# Designing a minibinder against a bacterial methylated-DNA--[protein]-cysteine S-methyltransferase

Target sequence: MESSRTPMRDEKDSDAKASMPVADRMVALARYIESRPDESLSLADLGAVVGLSPSRVQRVFKETFGVSPKAYQDALRLNHYKRALRTGQTVTDAIYDAGFGSVSRVYGKADRQVGMSPSRYGKGGEGETITHACRQTSLGLLMMAATDQGVCFAEFGDDEAALGDQLQKEFPKARLAPSGAKASPELDAWMLALDEHLSQNVPRPDVPLDIRGTAFQTRVWKLLLSVREGEVVSYTELAKRLGEPKAVRAVASACGRNRIAVLIPCHRVLRSDGSLGGYRWGLDRKRELLEKERPGS

Starting binder: MSEERLEFLTERIIRRLDGRPTGLIERFRELIREVFENNMSLLEIYLEYREMREEFEGEDEEIMEEAFRFLIRIYFVYFLPGGDEQ

Predicted complex (target, then binder):
């Protein structure tokens, strides 16, 4: 052995991978994923490639690239989709060539589960830093604010100072920081993506939410997250879906206390006769959002 | 993406490098432009970042890592499908 060369290639590769810096093993894993765009690769499959358990490979991959292996695979497929469109393929063909199973998977939305900390809910943001920014949008000036859990505030208003006062009023014990000081990297991107959604016919961004409210409010707002673009429901129907058919006024009140415009779609709730009812940020904005969301617009 | 949107995102990313050498800042500007104009894969983005870390070995790795992670998060806001659904 003097089989002084390595035994089998598999054994040689395994030994080499065991001695490599973990980041280099993750690069090798990323190349492996890229060479197999049509395969469904589980965490166990990926772990076997680099000699790590499924949970460890997920953690280390995310530490290396900033995203999970699943998100990486989705991004790879999306890049193939965009390249296919540039070569003149139809939208349908490009989606299937990129390895997606349907058009709705490419343009569908994932509602994010709201992470709500019970220890923070009733404390007005005590011990938290909330990063905020303003941007002029096609629907007017928007302030968006976020905790480390996600967006907790998105409101339209007439000036930044008034919006800042409203933000402090909603989170009276939180420390408020402008985006440029200790900015959340995601806040700037979420705000721009929301502005693009408002001004163009692009999907609503996948934005994590940090919803703060009573148990009843949270049930209403969570149910609203299931009302899709292009759909409308009545306050009465929402109350029925909650299992509280007599609580129509309370449902309407919860809708009016929504702090997260557009992303919690209270604009999609109408009176039973089809009239608009109310909207915290003005009926002109509600009307415009509904018109934008009509099928075929 | 529009030139205005690209410039906005670029300025937000490179602000995390305020006070760093001009060469490093310009290298990040170039990377960001390539990412969004050329639809770079995540592997390509990471490998360019690793070259930058070697080229600027004397710089604070934590500051560079923060800028890289910010770029990655923005990348996923733009490239992940919204909504869930099947």
């Amino acid at each position: 052995m003097e089989s002084s060369r390595t035994p089998m290639r598999d054994e040689k590769d395994s030994d080499a991978k065991a001695s490599m810096p973990v980041a280099d093993r993750m690069v090798a894993l990323a190349r492996y994923i890229e060479s197999r765009p049509d395969e469904s690769l589980s965490l166990a499959d990926l772990g076997a490639v680099v000699g790590l358990s499924p949970s460890r490979v997920q953690r280390v991959f995310k530490e290396t690239f900033g995203v999970s292996p699943k998100a990486y695979q989705d991004a790879l497929r999306l890049n193939h989709y965009k390249r296919a469109l540039r070569t003149g393929q139809t939208v349908t063909d490009a989606i299937y060539d990129a390895g997606f199973g349907s058009v709705s998977r490419v343009y569908g939305k994932a509602d994010r589960q709201v992470g709500m900390s019970p220890s923070r809910y009733g404390k007005g943001g005590e011990g938290e830093t909330i990063t905020h920014a303003c941007r002029q949008t096609s629907l007017g000036l928007l302030m968006m604010a976020a905790t480390d859990q996600g967006v907790c505030f998105a409101e339209f208003g007439d000036d930044e100072a008034a919006l800042g006062d409203q933000l402090q009023k909603e989170f009276p014990k939180a420390r408020l920081a402008p985006s440029g000081a200790k900015a959340s990297p995601e806040l700037d991107a979420w705000m721009l993506a929301l502005d693009e959604h408002l001004s163009q016919n692009v999907p609503r961004p996948d934005v994590p939410l940090d919803i703060r409210g009573t148990a009843f409010q949270t049930r209403v707002w969570k149910l609203l997250l299931s009302v899709r673009e292009g759909e409308v429901v009545s306050y009465t129907e929402l109350a029925k879906r909650l299992g509280e058919p007599k609580a129509v006024r309370a449902v309407a009140s919860a809708c009016g206390r929504n702090r997260i415009a557009v992303l919690i779609p209270c604009h999609r709730v109408l009176r039973s006769d089809g009239s608009l009812g109310g909207y915290r940020w003005g009926l002109d904005r509600k009307r415009e959002l509904l018109e934008k969301e009509r099928p075929g617009s | 993406m529009s030139e205005e949107r690209l410039e906005f995102l670029t300025e937000r990313i490179i602000r995390r490098l305020d006070g760093r050498p001009t060469g490093l800042i310009e290298r990040f500007r170039e990377l960001i432009r390539e990412v969004f104009e050329n639809n770079m894969s995540l592997l390509e983005i990471y490998l360019e970042y690793r070259e930058m870390r070697e080229e600027f070995e004397g710089e604070d790795e934590e500051i560079m890592e923060e800028a890289f992670r910010f770029l990655i998060r923005i990348y996923f806001v733009y490239f992940l499908p919204g909504g869930d659904e099947q």

All structures and outcomes here are computed predictions, plausible but untested by experiment.

## Helix 4 and its neighbors

Trial 1 mutates binder Phe68 to Leu and Tyr75 to Met in helix 4. Phe68 grazes target Thr64 and Phe65, and Tyr75 grazes target Ala75 and Asn79. The variant ranks lower than the starting design and cannot be placed reliably on the target. The rings may support the binder's own fold, though their effects cannot be separated.

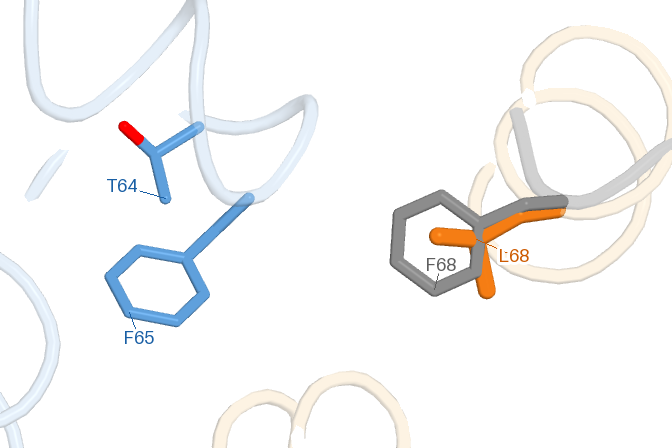
Phe68 to Leu on the earlier pose near target Thr64 and Phe65, with the old side chain gray, the new one orange and target residues blue. The close-ups each come from a single predicted structure, whose polar contacts are dashed; only those that persist from model to model count as bonds in the text.

Trial 2 changes binder Phe70, which rests on target Pro185, to Ile. The ranking hardly moves, so the start remains the running best. The binder docks differently and Ile70 finds no lasting partner, suggesting that the Pro185 contact is dispensable.

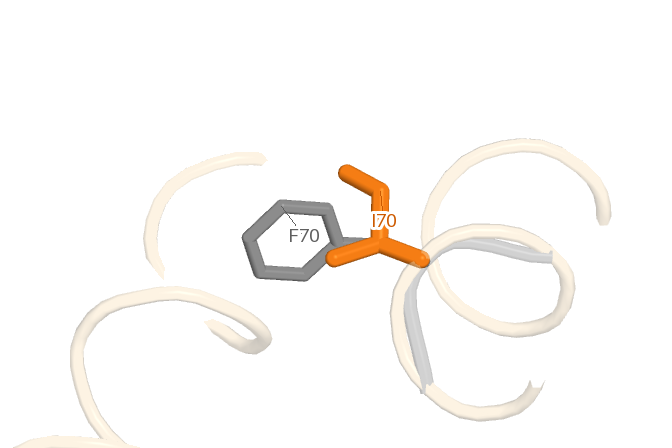
Phe70 to Ile, with the old binder laid onto the new pose and no target residue close enough to draw.

Trial 3 takes binder Leu80, just within reach of target Ala71, Asp74 and Leu78, to Phe. Predicted binding is about the same, and Leu stays. The ring lies against target Ala75, and binder Arg5 gains a hydrogen bond to target Ser199, with no evident net benefit.

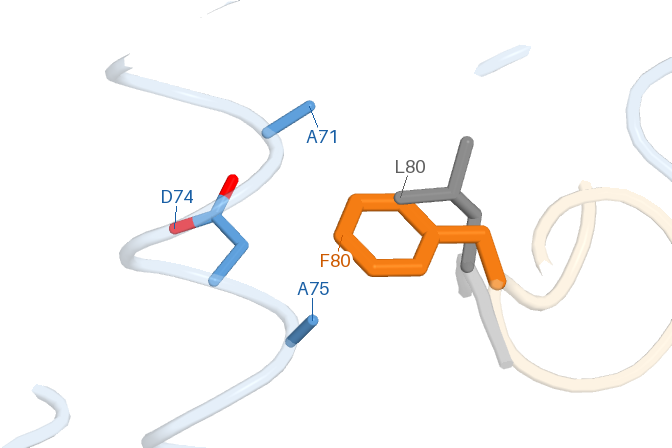
Leu80 to Phe beside target Ala71, Asp74 and Ala75.

## Helix 3 and the surface around target Val27

Trial 4 combines binder Leu43 to Ile with Phe79 to Asn. Leu43, in helix 3, contacts target Val27, Ala30, Arg31, Glu34 and Tyr72, while Phe79, in helix 4, brushes target Leu78, Asn79 and Lys82. The pair ranks about level with the start and is not kept. Ile43 loses Val27 and Tyr72, and Asn79 remains peripheral. Binder Phe76 picks up target Tyr72 as binder Leu47 leaves target Val27, so gains and losses may cancel.

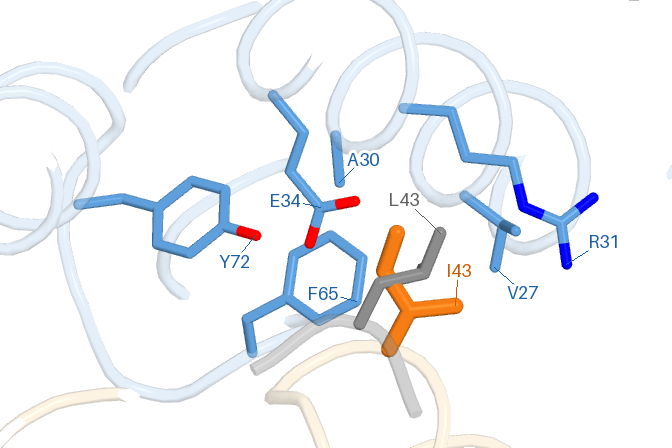
Leu43 to Ile among target Val27, Ala30, Arg31, Glu34 and Tyr72.

Trial 5 mutates that same binder Leu43 to Ala, along with Leu47, which leans on target Val27, to Glu. This is a better predicted binder and becomes the running best. In a shifted pose, Ala43 touches target Arg31 and hydrogen-bonds through its backbone to target Glu34. Glu47 keeps Val27 and forms a salt bridge with Arg31. Binder Leu42 gains target Phe61 and a backbone hydrogen bond to Glu34, and binder Tyr46 reaches target Ala23. A smaller side chain and a complementary charge may together seat the helix better, but neither is tested alone.

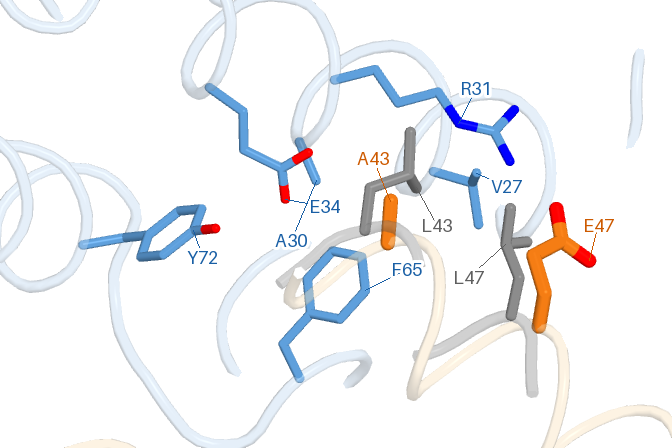
Leu43 to Ala and Leu47 to Glu near target Val27, Arg31 and Glu34.

Trial 6 changes binder Glu47 to Tyr and Phe76 to Met. Glu47 holds the bridge to target Arg31, and Phe76 meets target Val67, Tyr72 and Ala75. The variant is predicted to bind worse and is dropped. Tyr47 makes no consistent contact, whereas Met76 keeps the old partners and adds target Ala71. The lost bridge is a plausible cause, although the pose also moves.

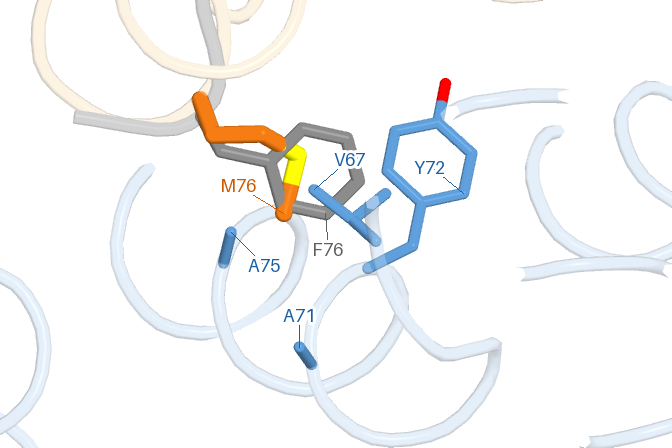
Phe76 to Met near target Val67, Ala71, Tyr72 and Ala75, with the old binder laid onto the new pose.

Trial 7 pairs binder Arg16 to Trp with Leu42 to Glu. Arg16, in helix 1, skims target Lys182, while Leu42 nestles among target Phe61, Phe65 and Tyr72. The design ranks far lower and is set aside. No dependable pose emerges. Burying a carboxylate among aromatic rings is the likely problem, though Trp16 may contribute.

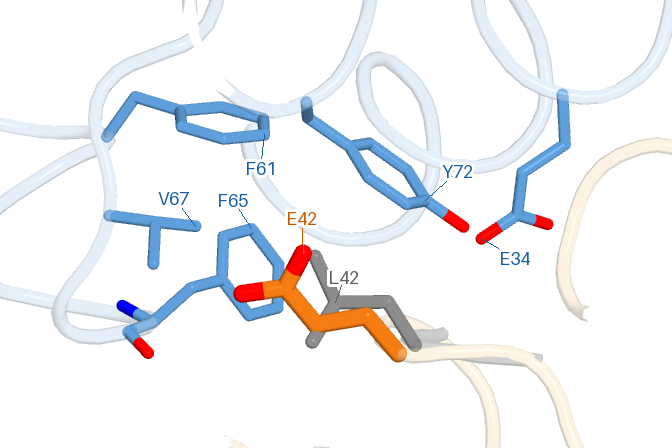
Leu42 to Glu on the earlier pose, near target Glu34, Phe61, Phe65 and Tyr72.

Trial 8 mutates binder Tyr46, which spans target Ala23, Val27, Thr64 and Phe65, to Leu. The result is a much poorer predicted binder, so Tyr stays. The variant has no convincing placement, probably because leucine is too small to bridge these two target helices as the ring does.

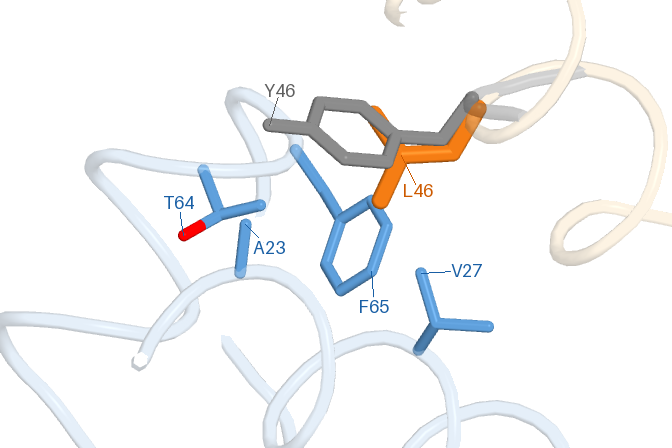
Tyr46 to Leu on the earlier pose, near target Ala23, Val27, Thr64 and Phe65.

## Helix 4 along target Glu63 to Val67

Trial 9 changes binder Arg69, which hydrogen-bonds to the backbone of target Glu63, to His. The mutation is predicted to stabilize the complex and joins the running best. As the pose shifts, His69 bonds to the backbones of target Glu63 and Thr64 and lies against Phe65 and Gly66, while binder Ile72 gains target Val67. A compact polar ring seems to fit this helix end better than a long, flexible chain.

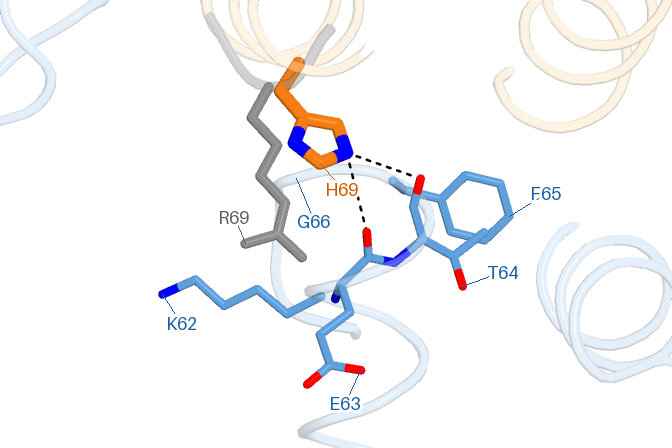
Arg69 to His beside target Glu63, Thr64, Phe65 and Gly66.

Trial 10 takes binder Glu65, in glancing contact with target Glu63, to Arg. It ranks higher and is carried forward. Arg65 still only brushes Glu63, but replacing repulsion with attraction could help at a distance. The pose also adjusts: binder Phe70 gains target Ala189, binder Tyr78 trades target Ala193 for packing and a hydrogen bond with Glu186, and binder Val77 leaves target Trp190.

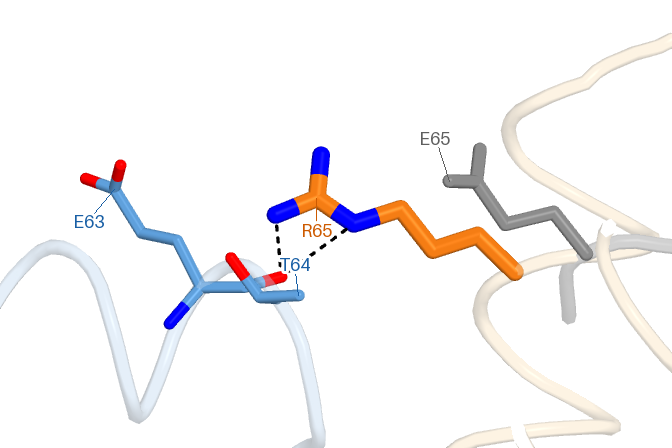
Glu65 to Arg near target Glu63 and Thr64.

Trial 11 mutates binder Asp18 to Arg and Phe76 to Val. Asp18 sits in a loop without a regular target partner, and Phe76 now rests on target Tyr72 and Ala75. Predicted to bind better, this becomes the running best. Arg18 stays unengaged, and Val76 meets target Val67 and Tyr72. Binder Arg73 also gains Val67, and binder Leu80 gains Tyr72 and a backbone hydrogen bond to target Asn79. In helix 1, binder Arg5 loses its salt bridge to target Glu196, and binder Phe8 leaves target Asp188 and Leu192. The smaller valine may let helix 4 resettle, but the charge reversal could matter too.

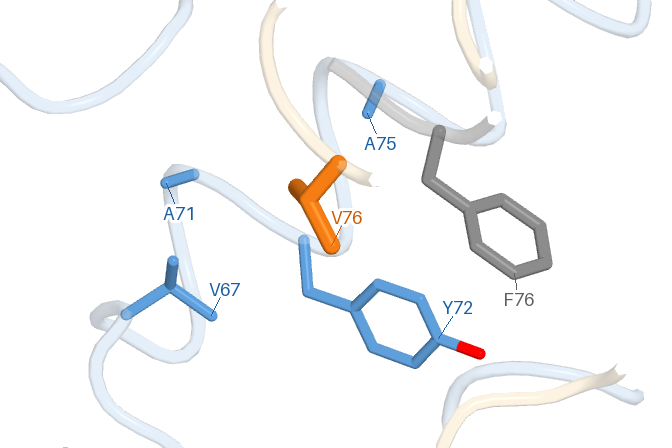
Phe76 to Val among target Val67, Ala71, Tyr72 and Ala75.

## The start of helix 3

Trial 12 changes binder Ser41 to Thr and Arg73 to His. Ser41, just before helix 3, hydrogen-bonds to target Glu34, and Arg73 lies along target Val67 and Gln113. The ranking is essentially unchanged, and neither mutation is kept. Thr41 touches Glu34 without the bond, and His73 only grazes Val67, so the original contacts appear to be secondary.

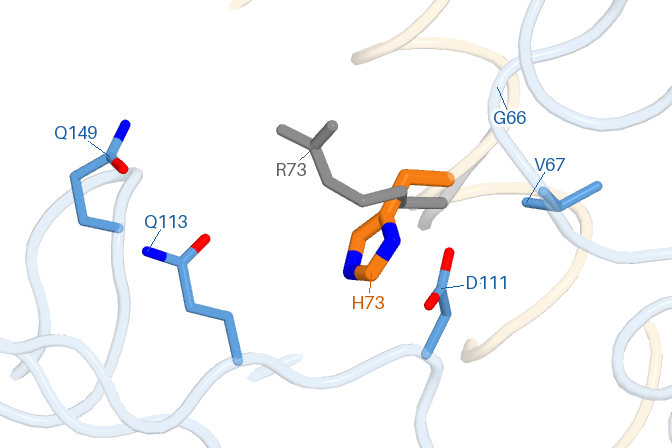
Arg73 to His near target Gly66, Val67 and Gln113.

Trial 13 mutates binder Leu42, still seated against target Phe61, Phe65 and Tyr72, to His. Predicted binding is far worse, and Leu is retained. As with Glu here, no trustworthy pose is found. This single mutation strengthens the inference that the aromatic pocket disfavors polar side chains.

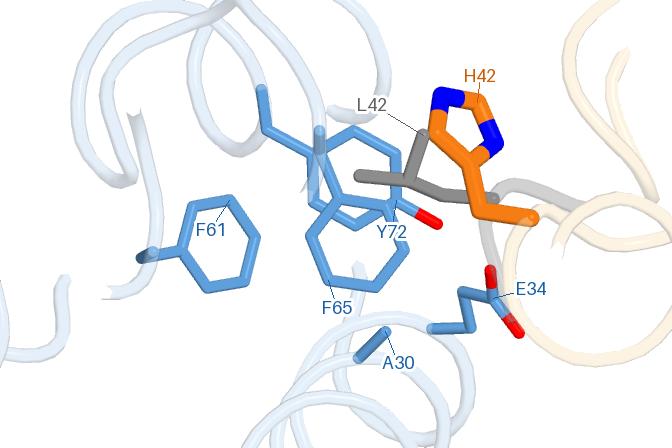
Leu42 to His among target Glu34, Phe61, Phe65 and Tyr72.

## Helix 1 and the periphery

Trial 14 takes binder Arg5 to Ala and Arg16 to Asn, neither of which now has a persistent target contact. The variant ranks far lower and is discarded. The pose shifts, but the new residues are equally unengaged, so the contacts do not explain the result.

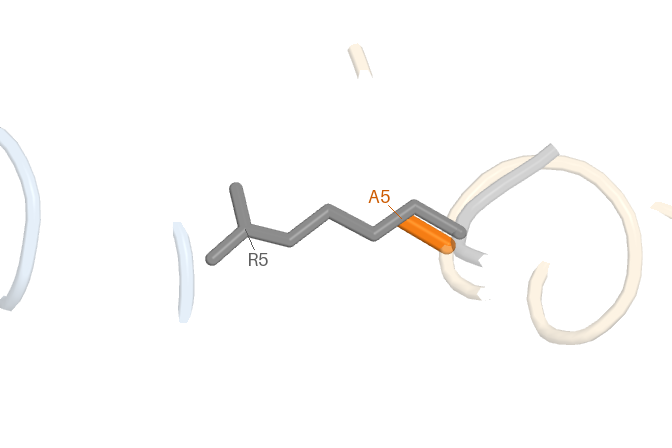
Arg5 to Ala, with the old binder laid onto the new pose and no target residue near enough to draw.

Trial 15 changes binder Arg5 to His and, in helix 4, Ile74 to Glu. Neither original residue engages the target steadily. The design ranks about the same, leaving the running best in place. The pose moves and neither replacement finds a partner, suggesting that Arg5 itself is not essential.

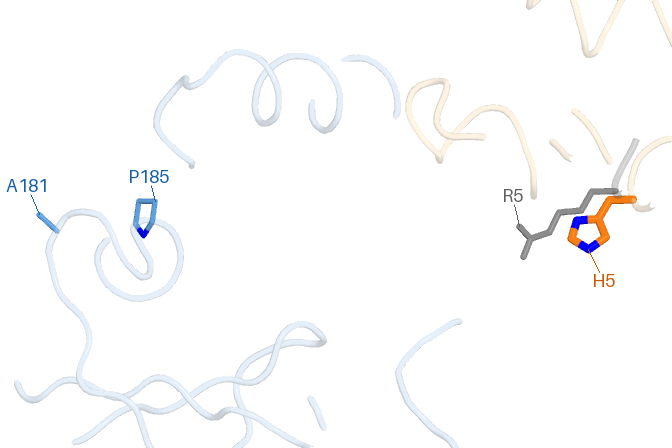
Arg5 to His near target Ala181 and Pro185.

## The whole interface

The overall best comes from trial 11 and carries Asp18 to Arg, Leu43 to Ala, Leu47 to Glu, Glu65 to Arg, Arg69 to His and Phe76 to Val. It ranks far higher than the start, with a confidently predicted interface.

Final binder: MSEERLEFLTERIIRRLRGRPTGLIERFRELIREVFENNMSLAEIYEEYREMREEFEGEDEEIMREAFHFLIRIYVVYFLPGGDEQ

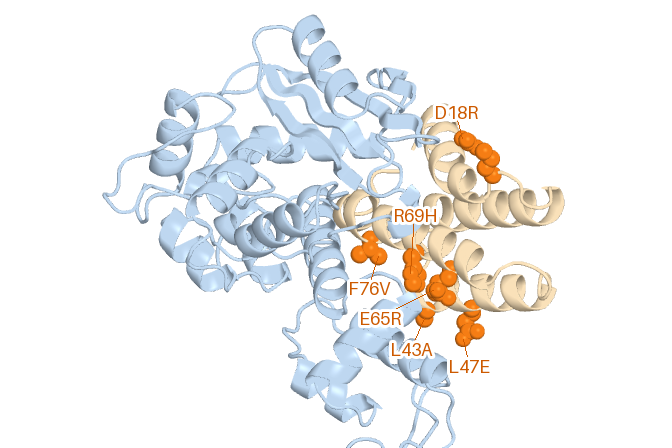
The final complex, with the target pale blue, the binder pale orange and side chains that differ from the start as orange spheres.

In binder helix 3, the predictions favor a nonpolar Leu42 against target Phe61, Phe65 and Tyr72, and a large aromatic Tyr46 reaching from target Ala23 to Phe65. A small Ala43 and an acidic Glu47 are favored as a pair, although the bridge to target Arg31 is not among the final contacts.

In binder helix 4, they favor His69 bonding to the target backbone, a positive residue 65 near target Glu63, and aliphatic Ile72, Val76 and Leu80 along target Val67 and Tyr72, with Val76 tested only alongside Arg18. Salt bridges from binder Arg50, Asp84 and Glu85 to target Asp24, Arg83 and Arg86, respectively, flank this core but are not probed.

The predictions argue most strongly against a polar or charged binder residue 42, shrinking Tyr46 to Leu, and replacing Arg5 and Arg16 together. They also disfavor removing the rings at both 68 and 75, or combining Tyr47 with Met76.